A tryptophan on one strand of the target, a DUF1826 domain-containing protein, lay beside a helical surface of mixed nonpolar and acidic side chains. A 66-residue minibinder was modelled with its strands across this site. All structures and binding effects described here were inferred by computation, and none was measured.

Target sequence: MNVVDFPARGEACSVLQARDASALPGIKQPGVAAAIWQRDPAPEFANWISGLPPEKLPKLRSLVGVDALEGCIQAACSLAGTPAGPERDMLAGDIAALGFLMSEIMETPLLHVRLEVVTTNACRRFHVDNMTARLLCTYLGAGTQLAQPGAEAAPLSVSSGSAVLLRGRRWPGKEQTALLHRSPPIEGTGETRFLAVIDPAMDHEPQETLH

Starting binder sequence: MKKRTKLAVLENIDRDGNLPFWVFEQITNLDDPSDTEDYVVVYDEDGEIIDAWLYEGGLLRQIYRR

This is the structural model for those sequences.
Amino acid sequence: MNVVDFPARGEACSVLQARDASALPGIKQPGVAAAIWQRDPAPEFANWISGLPPEKLPKLRSLVGVDALEGCIQAACSLAGTPAGPERDMLAGDIAALGFLMSEIMETPLLHVRLEVVTTNACRRFHVDNMTARLLCTYLGAGTQLAQPGAEAAPLSVSSGSAVLLRGRRWPGKEQTALLHRSPPIEGTGETRFLAVIDPAMDHEPQETLH
Amino acid sequence: MKKRTKLAVLENIDRDGNLPFWVFEQITNLDDPSDTEDYVVVYDEDGEIIDAWLYEGGLLRQIYRR
């Protein structure tokens, strides 16, 4: 009989995936460094967002309480000229719901939320964020890439529409996060990537703006 | 005929046991299994619903807020 010392003492590097929202709280399980809720947005949403000019995609970088998030997203949409209608409501509602899940999982009512429109080719290094955790959802374009240390040549891509919750370097407890991630490299084809990034407010980390 | 199945229960319990908990539920149409609906539901400690979302079209939509 093997007696297994239950607490993970080394590193968290496991990726947990499921097709329902219960994937996300799985980030708290021993050894789990990323939790992916695999989702396939309906064609009507996917066609709508891919048909928008990039300047009509909302931008946001704000500290916001979870109860105010949906209104904040809608205001960002109005400012950008995002066409009103059911697909815009789906976008704002989903981001707000993911914000709620993040606030519950991380036990914080205050979030730092970014909506980013990315059109440049950035060949970014694989890294671990200097924060407790980060939730990402790409609504248009290629999603986040994950890699085990030493296996960066064979990354796992998080599909567009899926939500991914990543442990950062400051994740509480004894496990150290070893799983790496990066933004996908975008070639100079004029492609647009649009994503939401949701952080606990106390984990504000500006390193993505420096390099 | 629709059937409700609880997929998972998450409880965020502080030292005083006062935090709400949330449940992932699935409603299956037994006459058409492709008509399956997933929900995120948040309950208070008395078992009353605080919030609910429907997972529809690959995204969440809030369908109830106290």

Each step made one or two substitutions in the parent, meaning the best design up to that point, and was compared with it.

## Step 1: L59N

L59N was predicted to weaken binding sharply. In the parent, Leu59 on the binder's fifth strand nestled among target Pro41, Phe45, Met90 and Asp94, whereas the variant could not be placed reliably. A polar amide probably suited this largely nonpolar pocket poorly, and leucine stayed.

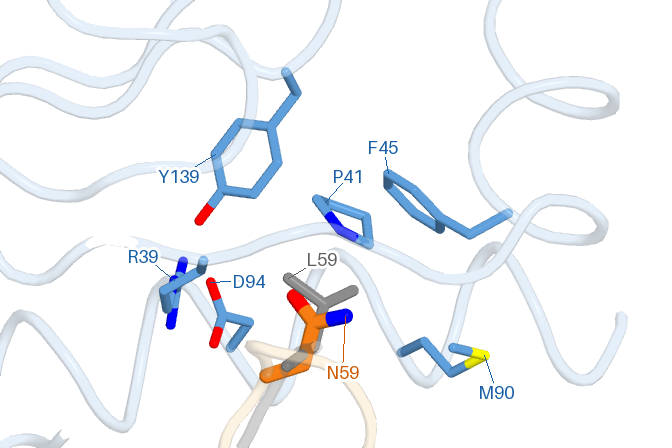
L59N overlaid on the parent's pose near target Pro41, Phe45 and Met90, with the old side chain gray, the new one orange and target residues blue. Dashes in these pictures mark polar contacts in a single prediction; the text follows the consensus of the predictions, so the two can differ.

## Step 2: F24M

With F24M, affinity was expected to fall. Phe24, on the binder's second strand, had rested against target Ala21 and Ser22, and methionine left the binding arrangement uncertain. Since both are hydrophobic, the ring's flat, rigid shape may have mattered. The parent was retained.

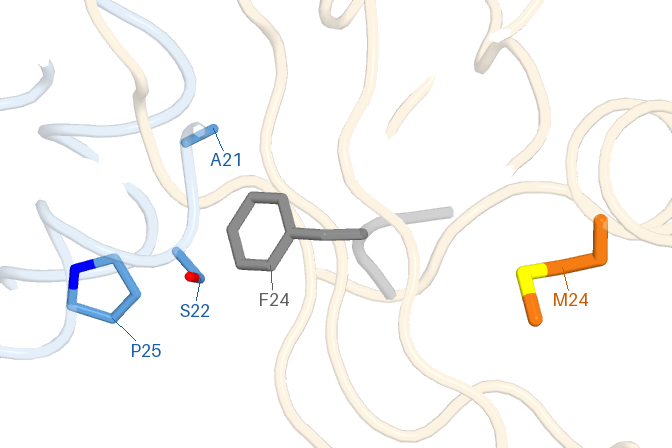
F24M laid onto the parent's pose beside target Ala21, Ser22 and Pro25.

## Step 3: L60I

A large predicted loss of binding ruled out L60I. Leu60, on the binder's fifth strand, had touched target Trp37 and Ala97 while its backbone hydrogen-bonded to Asp94. No dependable complex emerged with isoleucine, whose branch near the backbone may have disturbed that close fit.

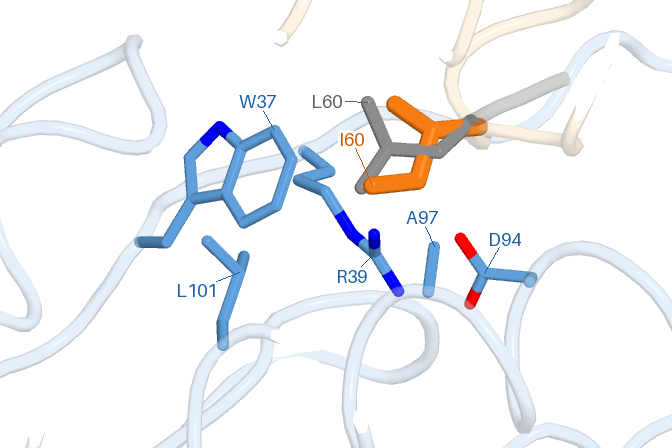
L60I with target Trp37, Asp94 and Ala97.

## Step 4: L59Y

L59Y was expected to reduce affinity greatly and was dropped. The variant had no trustworthy placement, so its contacts could not be read. Tyrosine was plausibly too bulky, or too polar at its tip, for the space leucine filled between target Pro41, Phe45 and Met90.

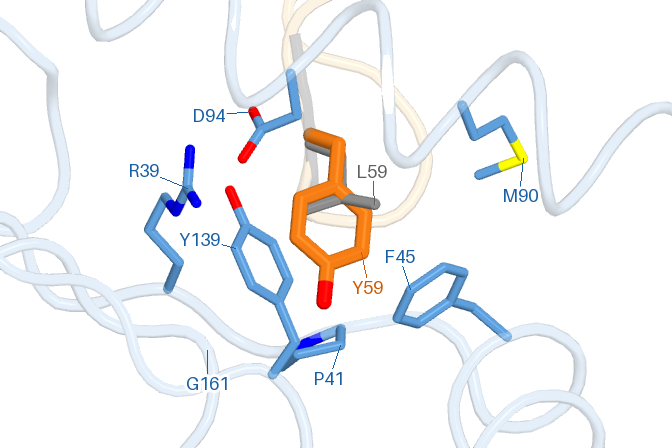
L59Y among target Pro41, Phe45, Met90, Asp94 and Tyr139.

## Step 5: F24E and R65L

Together, F24E and R65L were predicted to weaken binding severely, and neither was kept. Binder Phe24 had covered target Ala21 and Ser22, and fifth-strand Arg65 had formed a salt bridge with target Glu70. The variant's position was unresolved. Burying a carboxylate, removing the bridge or both could have been responsible.

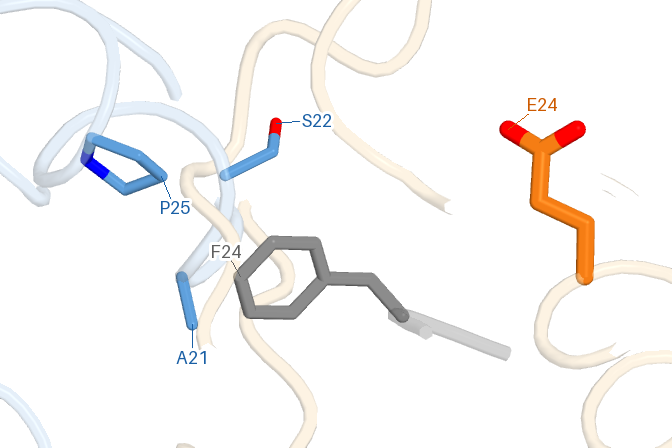
F24E superimposed on the parent's pose near target Ala21, Ser22 and Pro25.

## Step 6: D51E and L60A

Expected affinity dropped steeply with D51E and L60A, so the parent stood. Asp51, on the binder's fourth strand, had no regular partner, while Leu60 had met target Trp37 and Ala97. The variant yielded no reliable complex. Lost leucine packing seemed the likelier cause, although the substitutions were not separated.

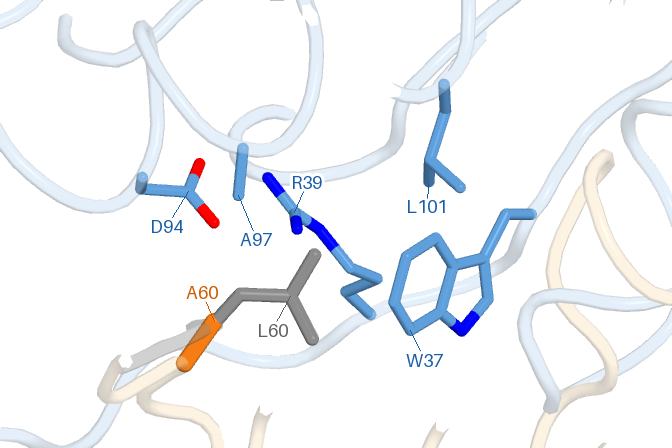
L60A laid onto the parent's pose by target Trp37, Asp94 and Ala97.

## Step 7: Y55F

Y55F left predicted binding essentially unchanged and was not adopted. On the binder's fourth strand, phenylalanine leaned against target Trp37 and Arg39 just as tyrosine had, suggesting that the hydroxyl contributed little.

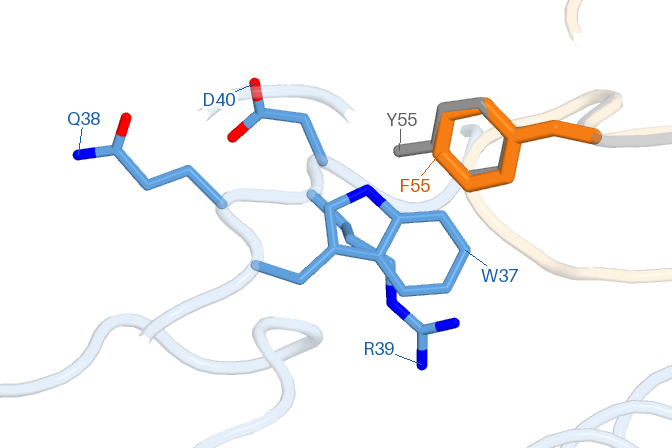
Y55F alongside target Trp37 and Arg39.

## Step 8: D51K and Y55L

The pair D51K and Y55L was predicted to strengthen binding, and both entered the parent. Binder Lys51 formed a salt bridge with target Asp67, where aspartate had made no lasting contact. Binder Leu55 kept target Trp37 but gave up Arg39, and the bridge from binder Arg65 to target Glu70 disappeared. Better charge pairing was a plausible explanation, but neither substitution was tested alone.

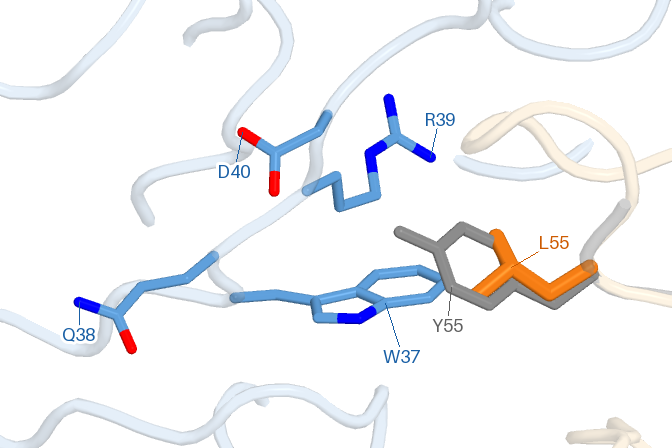
Y55L alongside target Trp37 and Arg39.

## Step 9: P20I

P20I was expected to enhance affinity greatly and was carried forward. Pro20, on the binder's second strand, had no persistent contact, and isoleucine only grazed target Glu104. Binder Leu10 gained packing against target Pro25, while binder Ala8, Trp22 and Val42 lost contact with target Ser22, Pro25 and Phe100, respectively. These shifts did not explain so large a gain. Replacing proline restores a backbone NH, which may have steadied the strand.

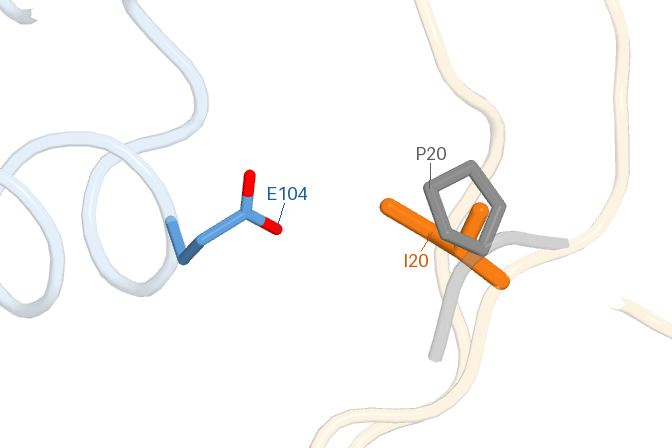
P20I near target Glu104.

## Step 10: L10A

Predicted binding was much weaker after L10A, which was discarded. Leu10, on the binder's first strand, had lain against target Pro25, but alanine made no stable contact. Binder Trp22 exchanged target Phe100 for Pro25 and Ile105, binder Phe24 lost target Leu101, and binder Asn12 gained a hydrogen bond to the backbone of target Glu104. The rearrangement apparently could not replace leucine's nonpolar bulk.

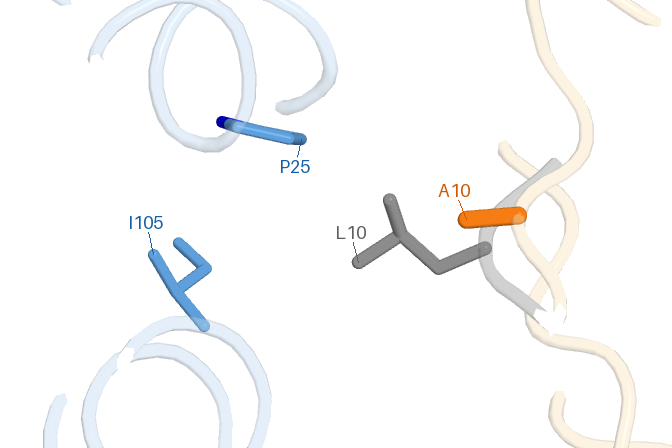
L10A with target Pro25 and Ile105.

## Step 11: Q26D

Q26D was predicted to weaken binding substantially, leaving the parent in place. Gln26, on the binder's second strand, had brushed target Asp20. Aspartate lost that touch, although binder Lys51 regained a steady bridge to target Asp67. So small a lost contact hardly accounted for the result, but repulsion from target Asp20 might have contributed.

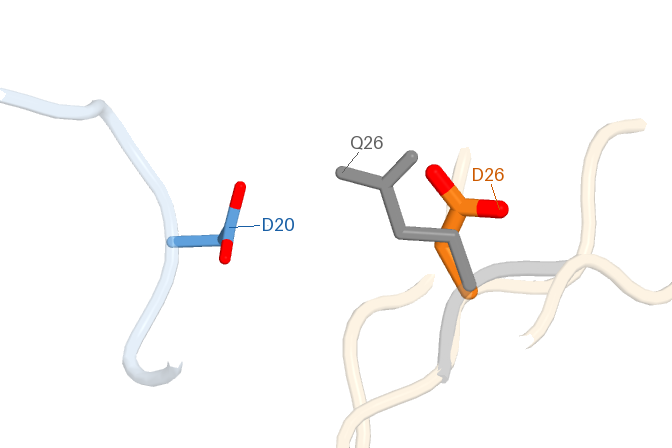
Q26D near target Asp20.

## Step 12: W22I

W22I was expected to enhance affinity and joined the parent. On the binder's second strand, isoleucine kept tryptophan's packing against target Phe100 and Glu104, but lost Leu101 and the hydrogen bond to Glu104. Meanwhile, binder Leu10 reached target Ile105, binder Val42 met target Phe100, and binder Asn12 hydrogen-bonded to the backbone of target Glu104. The smaller, strand-favoring residue may have let its neighbors settle closer.

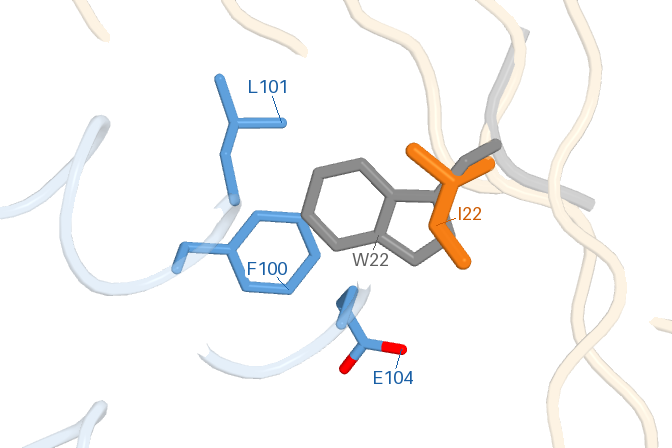
W22I with target Phe100, Leu101 and Glu104.

## Step 13: G57D

G57D made no appreciable difference to predicted affinity, and glycine remained. Asp57, in a binder loop, preserved glycine's backbone-to-backbone hydrogen bond with target Ala42. It also packed against that alanine, with no evident net benefit.

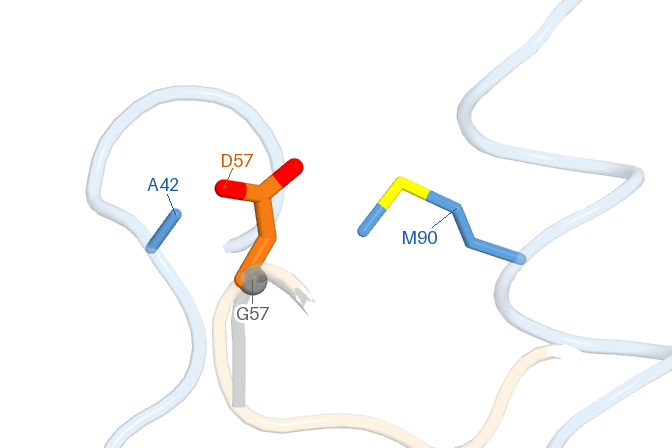
G57D near target Ala42 and Met90.

## Step 14: R15M

Binding was predicted to stay about level with R15M, which was not taken up. This binder loop position traded a faint contact with target Asp67 for another with Pro109, consistent with a peripheral role.

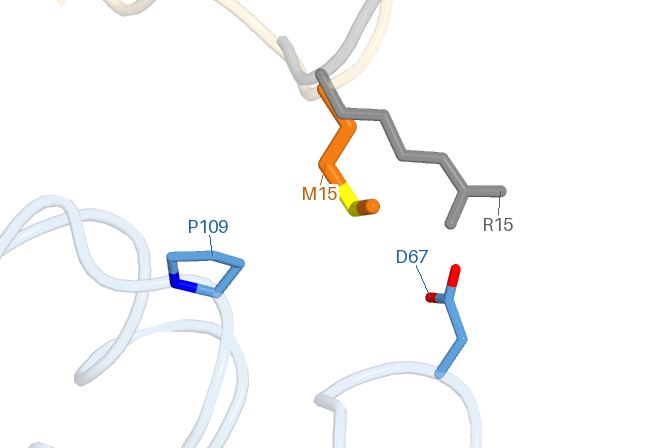
R15M with target Asp67 and Pro109.

## Step 15: G57L and G58E

Combining G57L with G58E was expected to reduce affinity drastically, so both glycines stayed. Binder Gly57 had hydrogen-bonded to the backbone of target Ala42, and binder Gly58 had skimmed target Arg39, Asp40 and Pro41. The variant could not be positioned with confidence. Side chains may have crowded or strained the loop. The tolerance of G57D pointed toward position 58, without clearing Leu57.

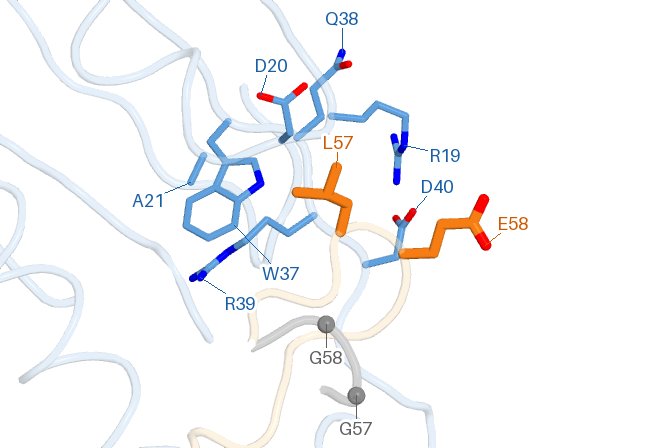
G57L and G58E overlaid on the parent's pose, with target Trp37, Arg39 and Asp40.

## Step 16: L7F and F24V

L7F with F24V was predicted to weaken binding, and the pair was set aside. On the binder's first strand, Phe7 lost leucine's contact with target Asp20. Binder Val24 kept target Ala21 and Ser22 and added Asp20, but no longer reached Pro25 or Leu101. Binder Val9 picked up target Ser22 and Pro25. Valine's shorter reach may have hurt, though either substitution could have contributed.

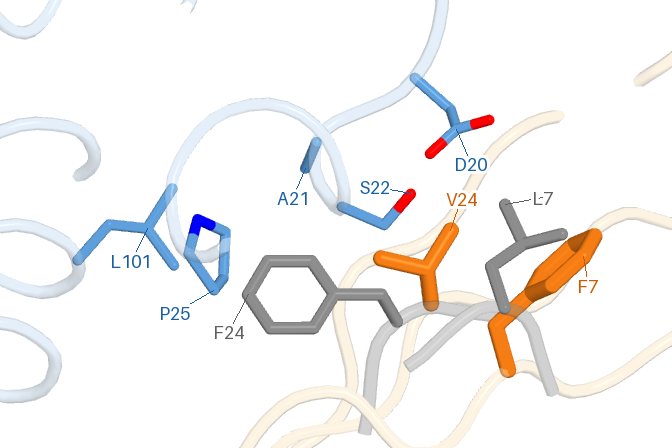
L7F and F24V among target Asp20, Ala21, Ser22, Pro25 and Leu101.

## The resulting design

The best design came from step 12. It carried P20I, W22I, D51K and Y55L and was predicted to bind far more strongly than the start.

Final binder sequence: MKKRTKLAVLENIDRDGNLIFIVFEQITNLDDPSDTEDYVVVYDEDGEIIKAWLLEGGLLRQIYRR

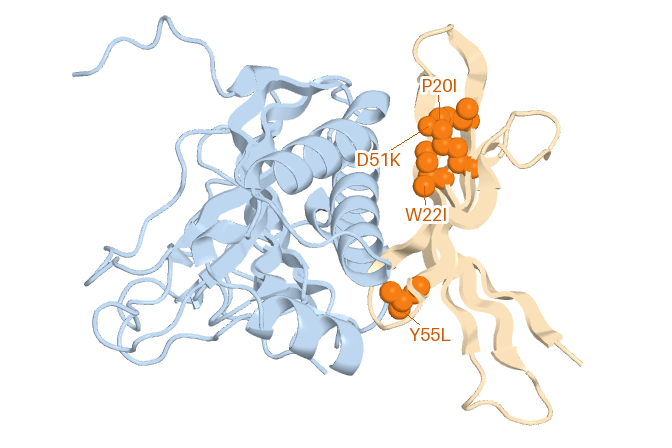
The whole final complex, with the target pale blue, the binder pale orange and side chains that differ from the start as orange spheres.

## What the predictions favored

The predictions favored closely fitted nonpolar side chains on the binder: Leu59 in the target's Pro41, Phe45 and Met90 pocket, Leu60 against Trp37 and Ala97, Leu10 over Pro25 and Ile105, and Phe24 spanning Ala21, Ser22, Pro25 and Leu101. Binder Val42 and Trp53 also covered target Phe100 but were never varied.

Isoleucine was preferred to proline at binder position 20 and to tryptophan at 22. Lys51, facing target Asp67, and Leu55, on target Trp37, were favored as a pair. Binder positions 15 and 57 tolerated methionine and aspartate, respectively.

The predictions argued against asparagine or tyrosine at binder position 59, isoleucine at 60, alanine at 10, giving up the ring at 24, aspartate at 26 near target Asp20, and placing large side chains at both 57 and 58.